Scientist: The target is tRNA CCA-pyrophosphorylase, or possibly one domain of it: MSTRITPLQVYKLLPGTNCKKCGTTCMGFAMKLINRQARIEDCPLLTSDPKYAGKLAELTKLLAPLISASETLVNIDLDKCIGCGNCVIACPANVVLDTRAGKGLNPLSDEVLWLVEDGKIKVLHLEKCRRYPPHRMNCNVCELVCYSEAIKVVA

The starting binder is a 65-residue miniprotein: DDEIVEEIVEEVVEIVKENKGEDKEEIIEFAKATVKHEIETSGDTTTTTEEMIEKVIAKIEEAID

The predicted pose of the binder on its target:
């Protein structure tokens, strides 16, 4: 089961009134929340009307991983990382940057997105990730191959 | 696969009806993002995903009109 945060999940926790006090429709607000272009507090109905208190609590819980995530919306828990290198050799960006990754080997170049060093994943160039803004492709390869579940795509 | 698509379409179409008169491009972008995230997190292939997205968007465009 994916733990990704989706626009539909966020929308269901908004009032749905389209009052536009946050500057957009509730659909637009959901999209802005996921892209980290808005905060929950920007919706005055959620923060001031007691009938939305339950939705506010659930939305806060839902979005917590998103707020702490990197620019690619990928979280890495180094405590869970076992240094297997699956994400390094499977990463489309890495494979293009260093052909050793495409052959199942740890990169030798410092120009790659990441490599294994000292038994753990080490990020060198986060901006090389296909998920990096502004393009922000919807890639999840690293999550799919990380069997220790150290890598999670949050949105 | 088809059951998941139908559930997504029904929920999004209901949202579209609640937002009649709003920006059609915003509705389509919201629906596209939702469908893409739901289908790709289910483990479907990219080819299947693209066909499902097109099918869902076509149904949503009908609901707007």
């Amino acid at each position: 089961m994916s733990t990704r945060i989706t626009p539909l999940q966020v929308y269901k926790l908004l009032p749905g009134t389209n009052c536009k006090k946050c500057g957009t429709t509730c659909m637009g607000f959901a999209m802005k929340l996921i892209n980290r272009q808005a905060r929950i507090e920007d919706c005055p109905l959620l923060t001031s009307d007691p009938k939305y208190a339950g939705k506010l609590a659930e939305l806060t819980k839902l979005l917590a991983p998103l707020i702490s995530a990197s620019e690619t919306l990928v979280n890495i828990d180094l405590d869970k990382c076992i240094g297997c290198g699956n994400c390094v050799i499977a990463c489309p960006a890495n494979v293009v940057l260093d052909t050793r990754a495409g052959k199942g080997l740890n990169p030798l170049s410092d120009e790659v997105l990441w490599l294994v060093e000292d038994g753990k994943i080490k990020v060198l160039h986060l901006e090389k990730c296909r998920r990096y803004p502004p393009h922000r492709m919807n890639c999840n390869v690293c999550e799919l191959v990380c069997y220790s579940e150290a890598i999670k795509v949050v949105a | 696969d088809d059951e998941i698509v139908e559930e997504i379409v029904e929920e999004v179409v209901e949202i579209v009806k609640e937002n009649k008169g709003e920006d059609k491009e915003e509705i389509i972008e919201f629906a596209k993002a939702t469908v893409k995230h739901e289908i790709e997190t289910s483990g479907d292939t990219t080819t299947t995903t693209e066909e499902m997205i097109e099918k869902v968007i076509a149904k949503i465009e009908e609901a707007i009109d």

Where do they meet?

Colleague: All structures and outcomes here are computed, not measured. The binder's first two helices cover a nonpolar patch formed by target P7, L8, Y11, M27 and M31. Around it lie the target's N-terminal loop, including R4 and T6, and polar groups such as K12, K20, T25 and N138.

Scientist: Binder E26 hydrogen-bonds to target T25, F30 rests on that patch, and T34 touches target L8. What does E26N+F30L+T34I do?

Colleague: It is a much poorer predicted binder, so the starting design remains the parent sequence. No reliable complex emerges, leaving no contacts to read. Losing the aromatic ring may matter, but the changes can't be separated.

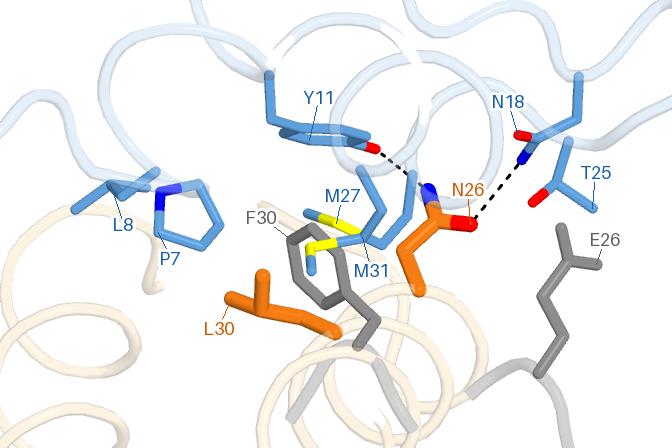
Binder changes F30L and E26N near target Y11, T25 and M27, with old side chains gray, new ones orange and target residues blue. Throughout, dashed lines are the polar contacts of just the one model drawn; only those that persist from model to model count as bonds in the text.

Scientist: Binder H37 touches target T6 and A155, and T41 touches target S2 and R4. What about H37L+T41N?

Colleague: The modelled interface improves greatly, and this becomes the parent sequence. L37 lies against target R4 and T6, while N41 meets T3 and R4 and hydrogen-bonds to the R4 backbone. Leucine plausibly suits the carbon-rich parts of those side chains, and an amide suits exposed backbone, though the credit belongs to the pair.

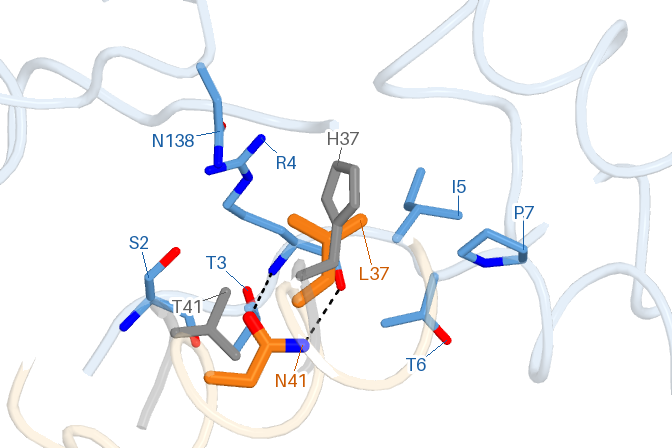
H37L and T41N beside target T3, R4 and T6.

Scientist: Binder E11 touches target L8 and forms a salt bridge with K12, while binder E40 now pairs with target R4. And E11D+E40Q?

Colleague: That is predicted to be harmless but no gain, so the parent sequence stays. D11 keeps the salt bridge and Q40 hydrogen-bonds to R4. Both polar links survive in some form, which probably explains the tie.

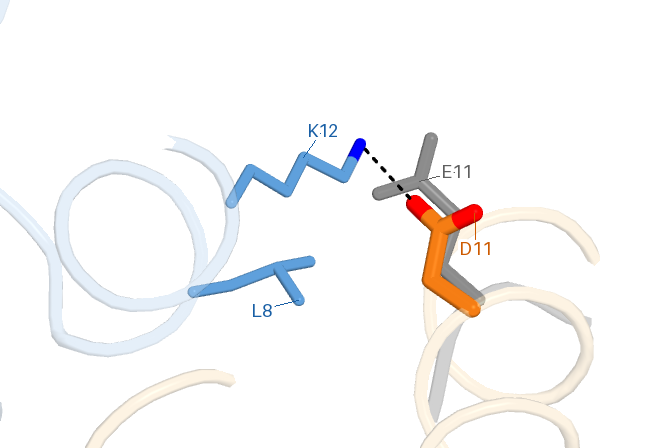
E11D beside target L8 and K12.

Scientist: Binder A33 touches target P7 and M31. How does A33W fare?

Colleague: It comes out ahead in the prediction and is carried forward. W33 keeps those partners and reaches target I34 and N35. The broad indole ring likely covers surface that a methyl group leaves open.

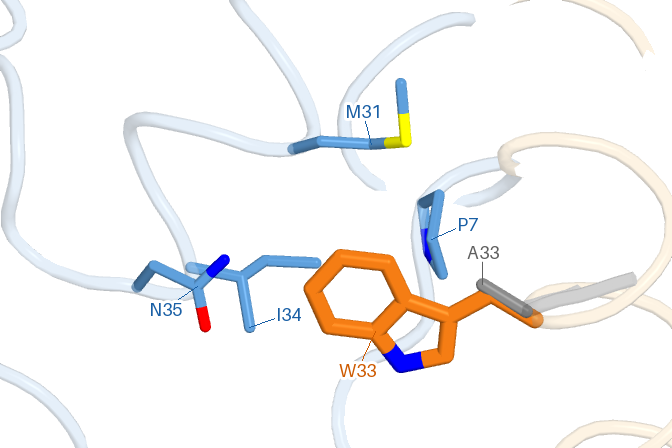
A33W with target P7, M31, I34 and N35.

Scientist: Next is E26D+F30V. Binder E26 bonds to target T24 and T25 and touches G28, and F30 spans the nonpolar patch.

Colleague: That variant is predicted to bind much worse and is dropped. D26 keeps the bond to target T25 but not T24, and V30 no longer reaches Y11. Both side chains may simply be too short.

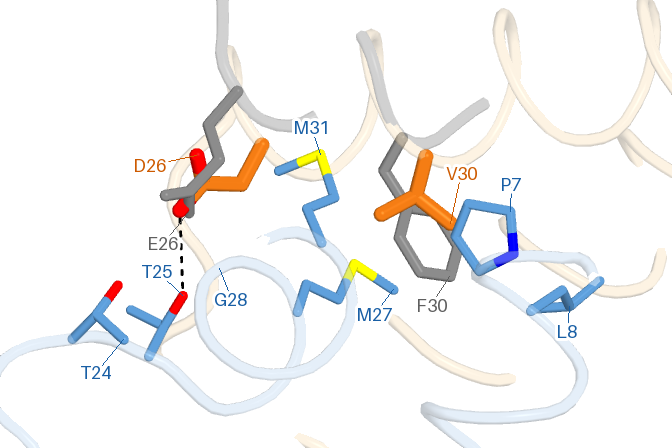
F30V and E26D near target T24, T25, M27 and M31.

Scientist: Binder I15 leans on target Y11, E22 pairs with target K20 and touches T25, and F30 sits on the patch. What happens with I15Y+E22D+F30Y?

Colleague: It falls far behind in the prediction, and the parent sequence stands. The model finds no convincing placement. The tyrosines might crowd the patch or bury an unpartnered hydroxyl, but that is conjecture.

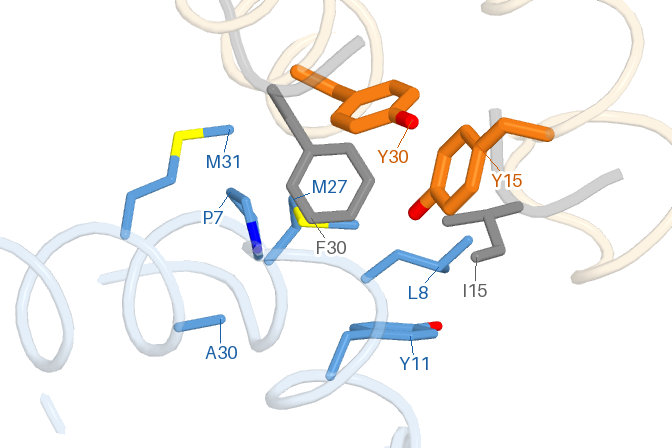
F30Y and I15Y near target L8, Y11 and M27.

Scientist: Binder D1 and D2 make no lasting target contact, and K36 only grazes target N138. What comes of D1S+D2N+K36R?

Colleague: This is a better predicted binder and the new parent sequence. R36 settles against target N138, binder E40 hydrogen-bonds to that same residue, and binder I8 meets target L8. S1 and N2 still make no lasting contact. Arginine's larger head group may help, but so might removing negative charge from the binder's N-terminus.

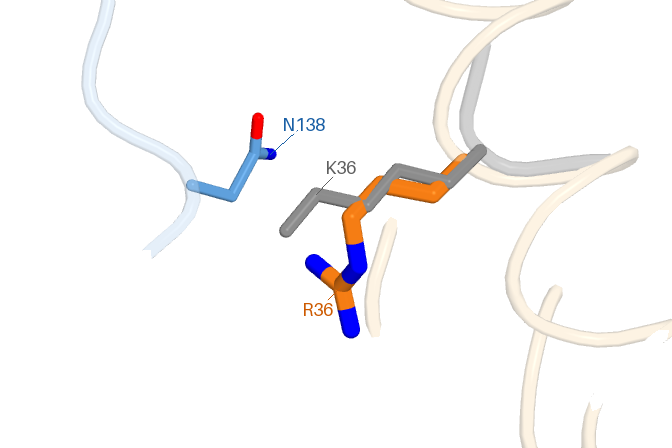
K36R beside target N138.

Scientist: Binder E11 contacts target L8 and K12, and E38 hydrogen-bonds to target T6. How about E11D+E38R?

Colleague: The modelled interface deteriorates, so neither is kept. D11 retains the salt bridge to K12, while R38 touches T6 without the hydrogen bond. Since E11D was tolerated in another pairing, I suspect E38R, which removes an acceptor for the threonine hydroxyl.

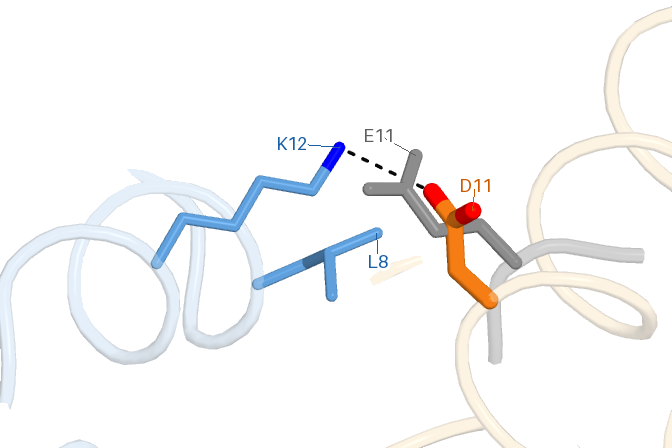
E11D with target L8 and K12.

Scientist: Binder F30 touches target P7, L8, Y11, M27 and M31. What does F30A do alone?

Colleague: It is predicted to be harmful and is discarded. A30 reaches only P7 and M27, and binder I15 and N19 also lose their contact with target M27. The ring seems to fill the middle of the interface and support the packing around it.

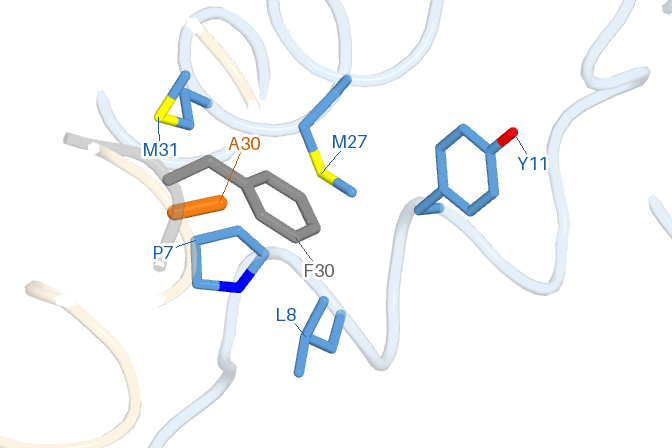
F30A facing target P7, L8, Y11, M27 and M31.

Scientist: Binder E26 bonds to target T24 and T25, E29 touches target M31, and W33 covers target P7, M31 and I34. And E26Y+E29V+W33Y?

Colleague: It is a far poorer predicted binder, leaving the parent sequence unchanged. Y26 loses the threonine bonds, V29 hardly reaches M31, and Y33 misses I34. Polar anchoring and nonpolar coverage shrink together, and either could be responsible.

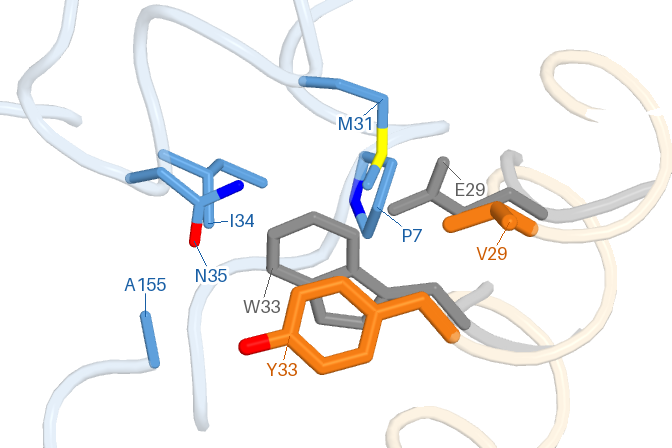
W33Y and E29V near target P7, M31 and I34.

Scientist: Consider I8K+L37V+E38N. Binder I8 touches target L8, L37 lies on target R4 and T6, and E38 bonds to T6.

Colleague: This comes out behind in the prediction and isn't adopted. Binder K8 sits near target K12, where like charges probably repel. V37 keeps leucine's partners, but N38 only brushes T6, so the lost hydrogen bond could contribute too.

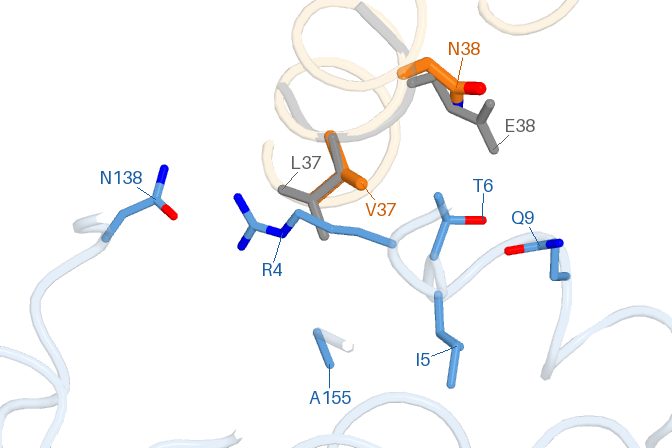
L37V and E38N near target R4 and T6.

Scientist: Binder E14 has no consistent target partner, and W33 lies over target P7, M31 and I34. What about E14K+W33K?

Colleague: The modelled interface deteriorates sharply, and the variant is dropped. The binder takes up a different position, with K14 bonding to the backbone of target G16 and K33 scarcely meeting M31. Lysine is presumably a poor substitute for the ring, though E14K may share the blame.

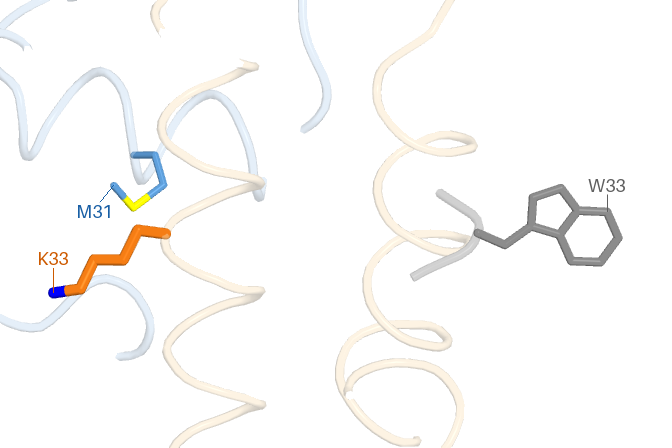
W33K near target M31, with the old binder laid onto the new pose.

Scientist: And W33E alone, replacing the ring on that same surface?

Colleague: It is predicted to bind worse, so tryptophan stays. E33 touches target P7 and M31 but not I34, and binder F30 loses M31. This isolates position 33 and suggests a large nonpolar face suits it better than a carboxylate.

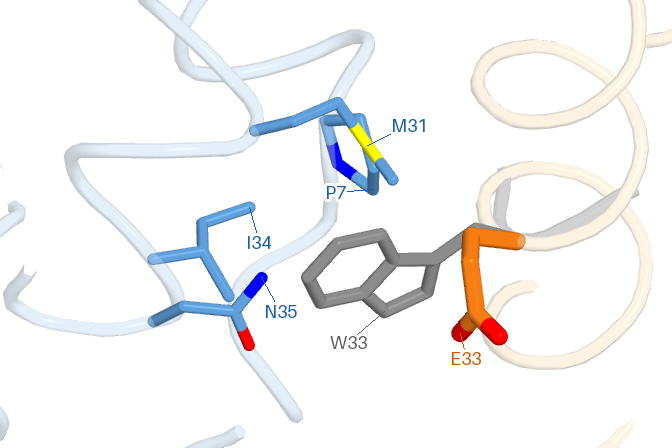
W33E with target P7, M31, I34 and N35.

Scientist: Binder V12 grazes target L8, while E40 pairs with target R4 and bonds to N138. How does V12S+E40P do?

Colleague: It is a poorer predicted binder and isn't kept. The binder shifts, S12 just brushes target M27, and P40 has no lasting partner. Proline can't replace those polar links and may distort the helix, while serine could loosen the binder's own packing.

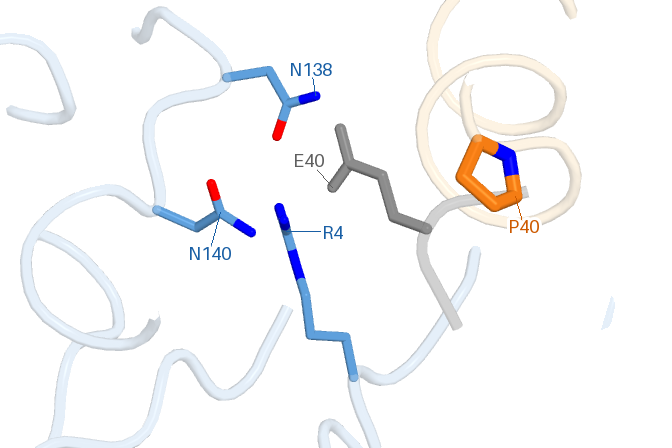
E40P near target R4, N138 and N140.

Scientist: Binder E11 pairs with target K12, I27 touches target M27, and L37 rests on target R4 and T6. What of E11K+I27R+L37H?

Colleague: Together they are predicted to be harmful, so the parent sequence holds. K11 loses the salt bridge, and R27 makes only glancing contact with M27. H37 gains a hydrogen bond to R4, but binder E38 and E40 lose theirs to target T6 and N138. The losses apparently outweigh the new bond.

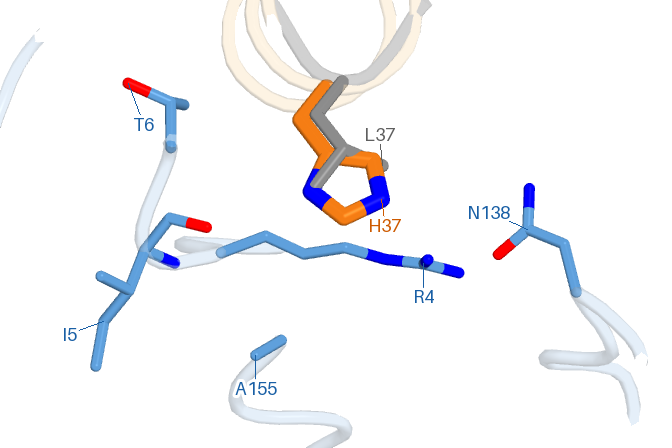
L37H beside target R4, T6 and N138.

Scientist: Binder W33 covers target P7, M31 and I34, and N41 touches target T3 and bonds to the R4 backbone. What does W33A+N41W give?

Colleague: It is predicted to bind far worse and is set aside. A33 gives up I34, and W41 touches R4 without the backbone bond. Undoing the helpful A33W likely explains part of the drop, and losing the amide may add to it.

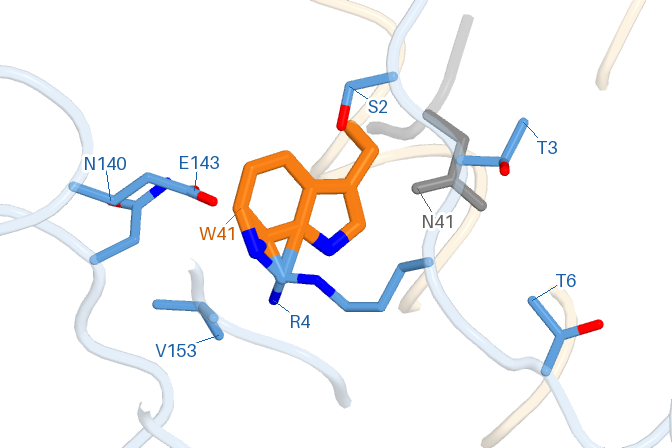
N41W near target T3, R4 and T6.

Scientist: Which design is best overall?

Colleague: The one carrying D1S+D2N+A33W+K36R+H37L+T41N, a much better predicted binder than the start, with a confidently modelled interface: SNEIVEEIVEEVVEIVKENKGEDKEEIIEFAKWTVRLEIENSGDTTTTTEEMIEKVIAKIEEAID

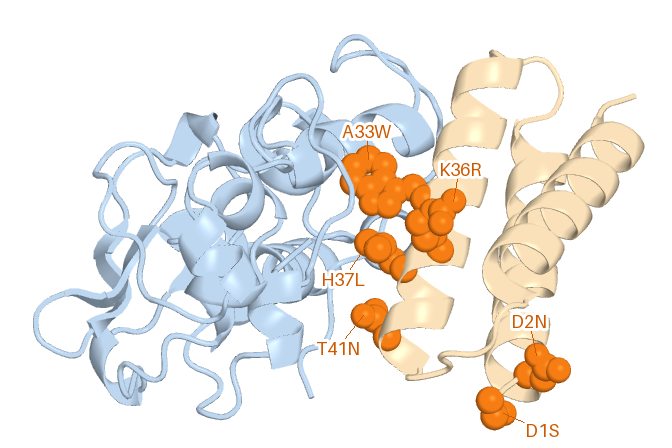
The final complex, with the target pale blue, the binder pale orange and side chains that differ from the start as orange spheres.

Scientist: So what does this target want from a binder?

Colleague: The predictions favor an aromatic center, with binder F30 and W33 covering the surface from target Y11 to I34, flanked by nonpolar binder I8, I15 and I27. Single changes support the two rings, while the rest is inferred from combinations and contacts. Along the target's N-terminal loop, they favor leucine at binder position 37, a backbone-bonding amide at 41 and an acceptor for target T6 at 38.

At the rim, they favor acidic binder residues at 11 and 22 facing target K12 and K20, and glutamate at 26 for T24 and T25. Position 40 suits a polar partner for target R4, and R36 fits beside target N138. Avoid shrinking F30 or W33, putting charge at 33, placing lysine near target K12, or introducing proline into the second helix.